A protein surface that mixes oily side chains, acidic groups and backbone hydrogen-bonding sites poses a chemical problem: a binder must displace water from it and offer suitable partners in return. The target here was such a protein, the U6 snRNA-associated Sm-like protein LSm1 from Theileria, and the binder was an 84-residue minibinder.

Target sequence: MSPESDLDPTPHWICSLEDELGSLIWVTLRDDTFYVGLFKSFDQFGNIVITDAVKKIILNNKRSFSDIYCGYTVIRGESISYFCAIDVILYLNLFNYESLVDRSWVNKLYNMAKVRGINYGSMKFDVVLNYIPIEEALRLEKLENESKGYTKLSIDDIIANE

Starting binder: GSRSYREHTLYVLFRGRYLKARVRVAVDDDAEDEDDVEITISYYDLATGERVELTDAERAELLERLRRRLASMAREALFDARRR

Modelled complex:
């Protein structure tokens, strides 16, 4: 009579979350902060670790975005509103990185999409966000935040608007 | 006509524990707008693996968190159905 619990076995439902490890994920925090990164690990308290993570700055009325590279990032479960796996091809169709000089992070995403043999560059949505330099994005974000009563930006609002 | 289905998985933290939200989006090829899109959501407790029965208030809270993402899913489904 061997107890199978010696290994503290992962329940069947946790295996589904384990299947997402290594995927590109989008994380929306309760304060509408956004992260994108590779899903590295999770714990029993709902905390997650993402690697190669970027914090998204999205400027809806300029159809622009920027990324703050964060690298290895621990996100407390209590801060998370939701997260989900992203189709890398659809992500790169929404976020246009053509103006970015240092493309190391983008090249990693591009390599993931090329493994499937799909020409992801021919897919477009009606709404495309264009990369702008982080200093410009931070300045614009501050100006938008200073207009009191303005609704905070959300990636879902940008997609849904058009 | 034909009917398109798409399924999405979201993970939400609700009342101190993770739920898996299974979102099914169904649309007919003659749909005209988001009101013609059917969205069904099932929630599963990741700690137990069991489907969660939510009160009306709990369901409304989760819908409010997800409303914008659900609207985006509906628009994507309409776009895909019309371009097929």
């Amino acid at each position: 009579m061997s107890p199978e619990s010696d290994l503290d076995p992962t329940p069947h439902w946790i295996c589904s979350l384990e299947d997402e490890l290594g995927s590109l994920i989008w994380v929306t925090l309760r304060d509408d902060t956004f992260y994108v990164g590779l899903f590295k690990s999770f714990d029993q308290f709902g905390n997650i670790v993402i690697t190669d993570a970027v914090k998204k700055i999205i400027l809806n009325n300029k159809r622009s975005f920027s990324d703050i590279y964060c690298g290895y990032t621990v996100i407390r479960g209590e801060s998370i509103s939701y997260f989900c796996a992203i189709d890398v091809i659809l992500y790169l169709n929404l976020f246009n990185y053509e103006s970015l000089v240092d493309r190391s992070w983008v090249n990693k995403l591009y390599n993931m999409a090329k493994v499937r043999g799909i020409n992801y560059g021919s897919m477009k949505f009606d709404v495309v966000l264009n990369y702008i330099p982080i200093e410009e994005a931070l300045r614009l974000e501050k100006l938008e935040n200073e207009s009191k009563g303005y609704t905070k930006l959300s990636i879902d609002d940008i997609i849904a608007n058009e | 006509g034909s009917r398109s289905y798409r399924e999405h998985t979201l993970y939400v933290l609700f009342r101190g524990r993770y739920l898996k939200a299974r979102v099914r989006v169904a649309v007919d090829d003659d749909a005209e707008d988001e009101d013609d899109v059917e969205i069904t959501i099932s929630y599963y407790d990741l700690a137990t693996g069991e489907r969660v029965e939510l009160t009306d208030a709990e369901r409304a809270e989760l819908l409010e968190r997800l409303r914008r993402r659900l609207a985006s899913m509906a628009r994507e489904a309409l776009f895909d159905a019309r371009r097929r």

All structures and effects described here came from computational prediction and may not match real binding. Each variant was made from the best design so far, called the reference, and compared with it.

The first variant combined Arg69 to Asn with Ala71 to Phe in the binder's helix. Neither old residue had reliable contacts, since the starting binder could not be placed with confidence. The pair was predicted to weaken binding. The variant's placement was also uncertain, so no contact could explain the loss.

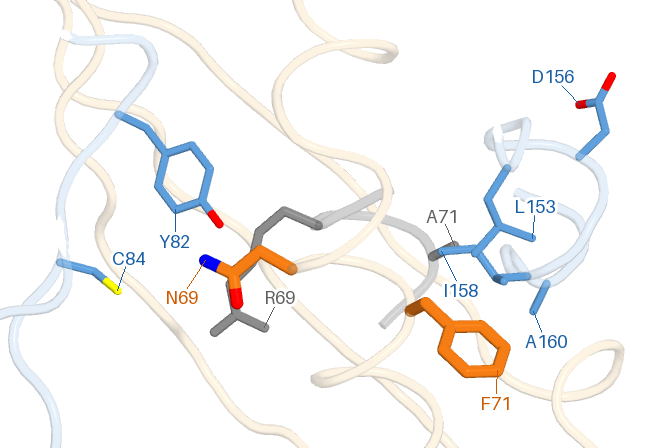
Arg69 to Asn and Ala71 to Phe, with old side chains gray, new ones orange, and target residues, including Tyr82, Leu153 and Asp156, blue. In every panel, a dashed line is a polar contact in that particular model; some don't hold up in repeat predictions, and the text doesn't count them.

Arg69 to Phe, again from the unplaced starting binder, brought a large predicted gain and became the reference. The binder now adopted a defined pose, with Phe69 against target Tyr82, Ile155 and Ile159. The ring probably anchored it by covering a hydrophobic cluster poorly suited to charged or polar side chains.

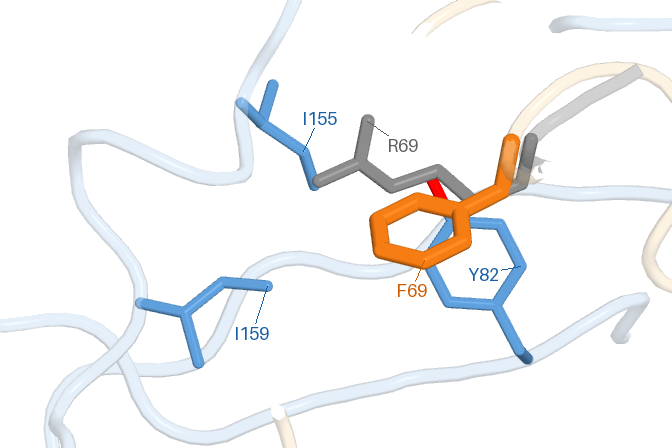
Arg69 to Phe beside target Tyr82, Ile155 and Ile159, with the old binder overlaid on the new pose.

Thr48 to Phe altered a loop residue with no persistent target contact. Predicted binding was about the same, and the edit was dropped. The ring found no lasting partner either, although binder Lys20 gained a hydrogen bond to the backbone of target Trp13.

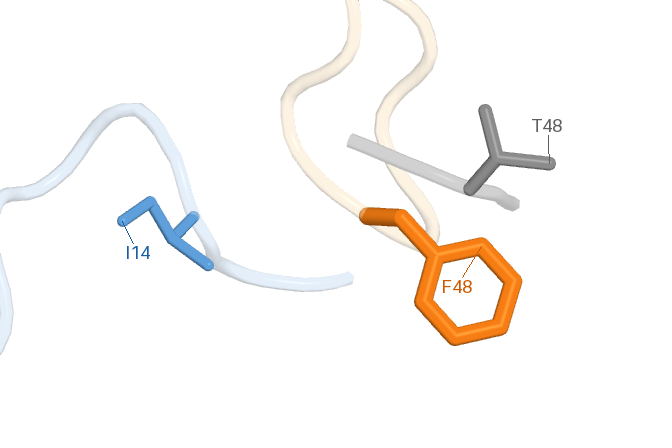
Thr48 to Phe, shown with target Ile14.

Glu76 to Asp shortened a helix side chain that lay against target Ser154, near the like charges of Asp126 and Asp157. The prediction hardly moved, so Glu76 stayed. Asp76 hydrogen-bonded to target Ser154 and touched Asp156, but its charge sat close to both Asp156 and Asp157, so repulsion had probably just been relocated.

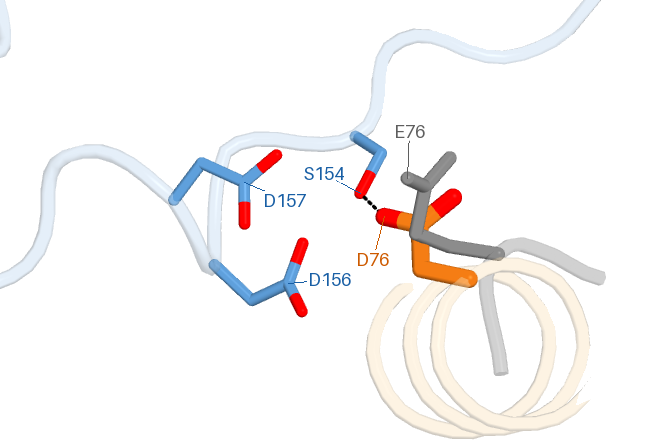
Glu76 to Asp, with target Ser154, Asp156 and Asp157.

Phe69 to Asn replaced the ring that contacted target Tyr82, Ile155 and Ile159. This was predicted to weaken binding greatly. The binder no longer had a reliable placement, supporting the inference that this cluster needed a substantial hydrophobic partner.

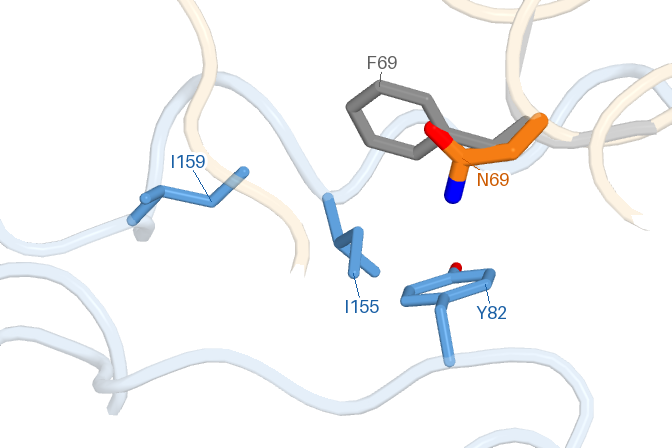
Phe69 to Asn beside target Tyr82, Ile155 and Ile159, with the variant overlaid on the earlier pose.

Further along the helix, Phe79 to Glu replaced a ring that only grazed target Asp126. There was no clear predicted gain or loss, and Phe79 remained. The glutamate made no consistent contact, suggesting a position too peripheral to matter much.

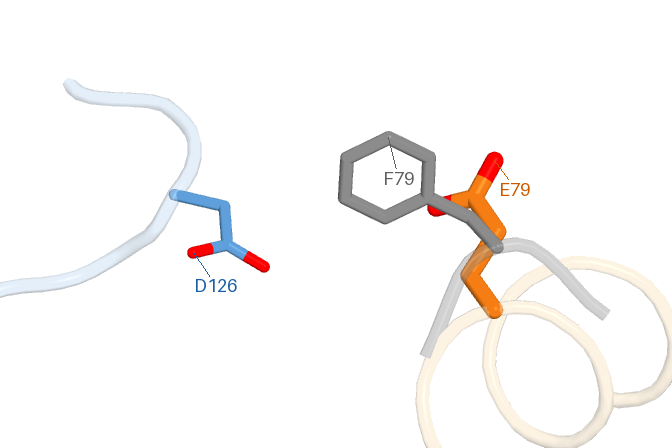
Phe79 to Glu, with target Asp126.

Asp80 to Arg reversed a helix charge that had sat near the target's similarly negative Asp126. The edit was predicted to strengthen binding and was carried forward. Arg80 formed salt bridges with target Asp156 and Asp157, apparently turning repulsion into attraction.

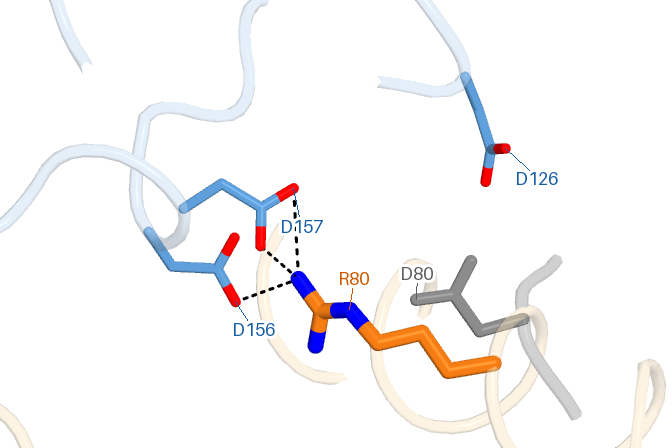
Asp80 to Arg, with target Asp126, Asp156 and Asp157.

Leu13 to His, in the binder's first strand, came together with Arg65 to Gln in its helix. Leu13 had touched target Gly77, while Arg65 had hydrogen-bonded through its backbone to target Ser81 and stood near the positive Arg30. A predicted gain made this variant the reference.

His13 hydrogen-bonded to the backbone of target Gly77, contacted Gly77 and Ile80, and paired backbones with Ser81. Gln65 kept the bond to target Ser81 and added hydrogen bonds to that residue's backbone and to Arg30. Binder Tyr18 also settled against target Ile80. Better hydrogen bonding and relief of repulsion may both have helped, but neither edit was tested alone.

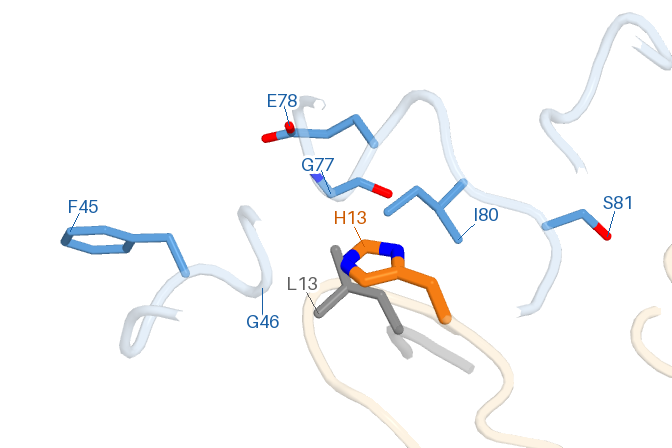
Leu13 to His, with target residues including Gly77, Ile80 and Ser81.

In the third strand, Tyr44 to Lys replaced a ring resting on target Trp13. The result was a predicted loss. Lys44 held no regular contact, probably because a flexible, charged chain substituted poorly for an aromatic face. Elsewhere, binder Lys20 gained a hydrogen bond to target Ser16, while binder Ser72 lost its contacts with target Leu153 and Ser154.

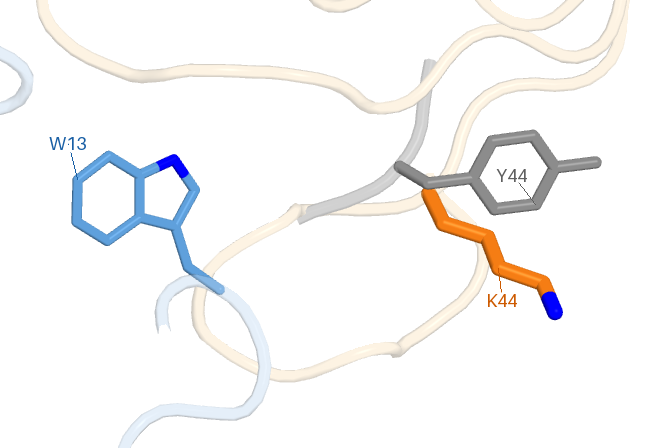
Tyr44 to Lys, with target Trp13.

Arg6 to Met changed a first-strand residue that formed salt bridges with target Asp156 and Asp157. Binding was predicted to weaken. Methionine merely brushed target Asp156, and binder Arg80 also lost its bridge to that residue. The acidic pair appeared to favor positive charge from both the strand and the helix.

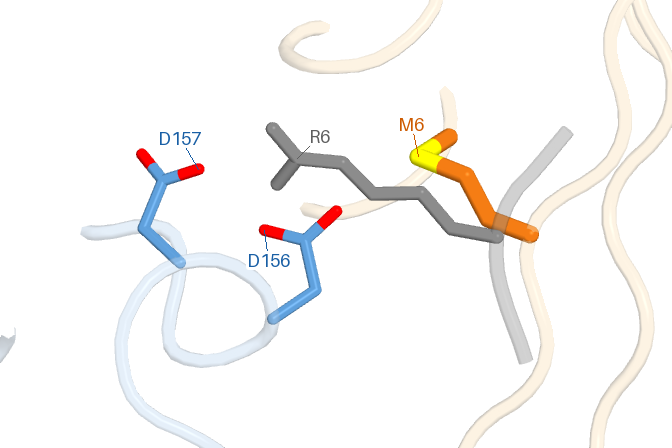
Arg6 to Met, with target Asp156 and Asp157.

Gly49 to Phe added a ring at a loop position lacking any stable target contact. Predicted binding stayed level, and the reference was retained. Phe49 did reach target Ile14, but that extra contact brought no evident benefit.

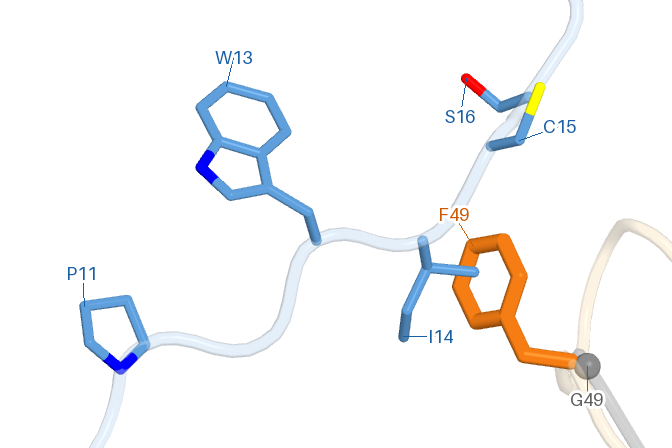
Gly49 to Phe, with target residues including Trp13, Ile14 and Ser16.

Met73 to Phe changed a helix residue lying against target Asp156, and it produced a predicted loss. Phe73 touched the same aspartate, and binder Arg6 even gained a hydrogen bond to that residue's backbone. The contacts did not explain the result, though a rigid ring may have fitted less easily than methionine.

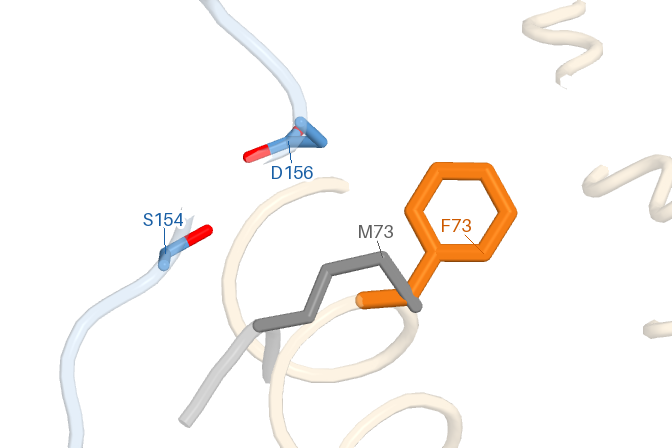
Met73 to Phe, with target Ser154 and Asp156.

Near the helix's end, Arg83 to His exchanged a residue without a steady target partner. The edit was essentially neutral for predicted binding and was not kept. His83 skimmed target Lys124, and binder Arg6 lost its bridge to target Asp156 at little apparent cost.

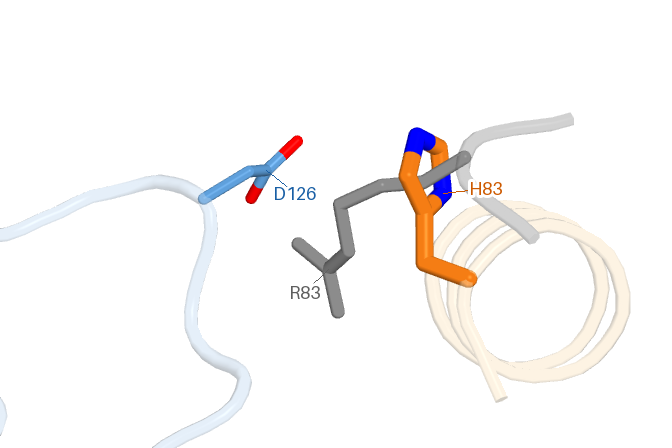
Arg83 to His, shown with target Asp126.

Tyr11 to Val altered a first-strand residue that contacted target Leu17, Glu20 and Phe83, hydrogen-bonded to Glu20 and paired backbones with Phe83. It was predicted to weaken binding. Valine kept the packing and backbone bond with target Phe83 but seemed too short to reach the other two. Binder Leu46 gained contact with target Ser16, while binder Tyr18 lost contact with target Ile80.

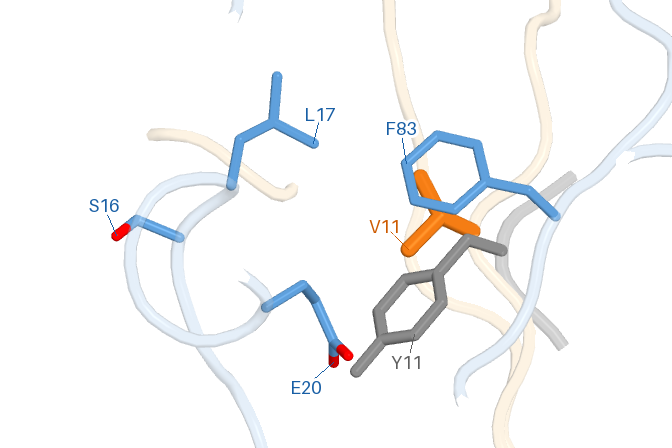
Tyr11 to Val, with target Ser16, Leu17, Glu20 and Phe83.

Another variant paired Tyr11 to Thr with Lys20 to Phe, replacing the same tyrosine and a second-strand lysine that lay on target Trp13. A predicted loss followed. Thr11, like valine, retained only the interactions with target Phe83, while Phe20 touched target Trp13 and Ile14. Binder Glu76 came against target Asp157, and binder Ser72 left target Ser154. The missing tyrosine was a plausible cause, although the effect of Phe20 was not isolated.

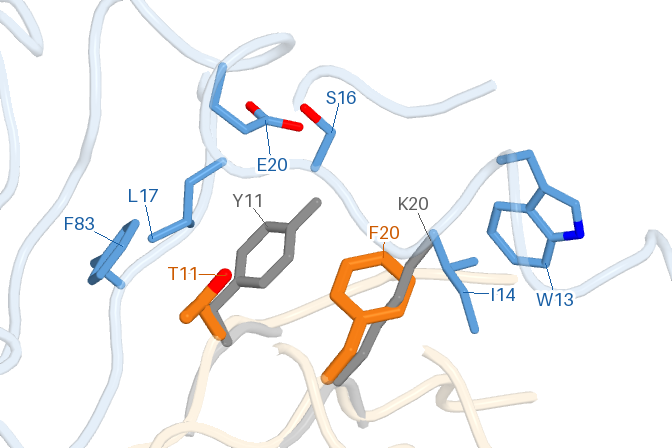
Tyr11 to Thr and Lys20 to Phe, with target residues including Trp13, Ile14, Glu20 and Phe83.

His13 to Asp was combined with Asp45 to Tyr in the third strand. His13 had engaged target Gly77, Ile80 and Ser81, whereas Asp45 had no lasting partner. The predicted loss was large. The binder took a different pose, with Asp13 forming a salt bridge and backbone hydrogen bonds to target Lys40, and Tyr45 touching target Asp6. Aspartate may have suited the old histidine site poorly, but either edit could have driven the move.

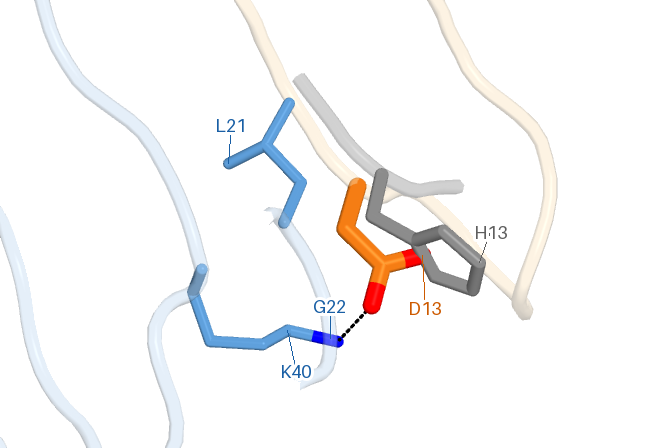
His13 to Asp beside target Leu21, Gly22 and Lys40, with the old binder overlaid on the new pose.

The best design overall carried Leu13 to His, Arg65 to Gln, Arg69 to Phe and Asp80 to Arg. It had a confidently modelled interface and a large predicted gain over the start.

Final binder: GSRSYREHTLYVHFRGRYLKARVRVAVDDDAEDEDDVEITISYYDLATGERVELTDAERAELLEQLRRFLASMAREALFRARRR

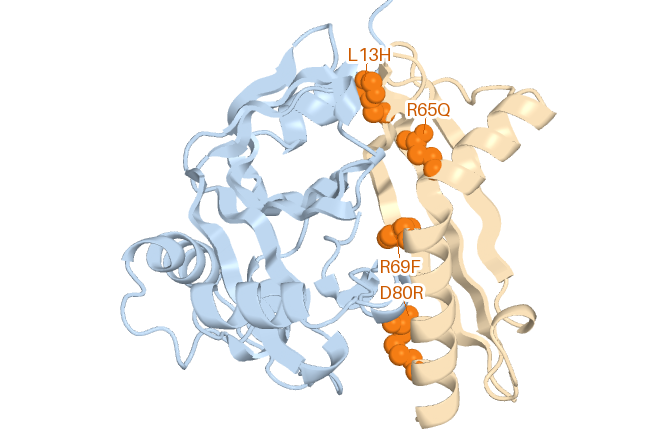
The whole final complex, with the target pale blue, the binder pale orange and side chains that differ from the start as orange spheres.

Above all, the predictions favored a hydrophobic ring at binder position 69, against target Tyr82, Ile155 and Ile159. They also favored a binder strand paired with the backbone of target Ser81 and Phe83, with tyrosine at position 11 reaching target Leu17 and Glu20. Arginines at binder positions 6 and 80 suited target Asp156 and Asp157, and an aromatic residue at position 44 suited target Trp13. Binder His13 and Gln65 were favored together, as hydrogen-bonding partners for target Gly77, Ser81 and Arg30.

The predictions argued against a polar residue at binder position 69, short side chains at 11, lysine at 44, loss of the charge at 6, phenylalanine at 73, and aspartate at 13 combined with tyrosine at 45. Rings at loop positions 48 and 49, and the edits tried at helix positions 76, 79 and 83, offered no clear predicted benefit.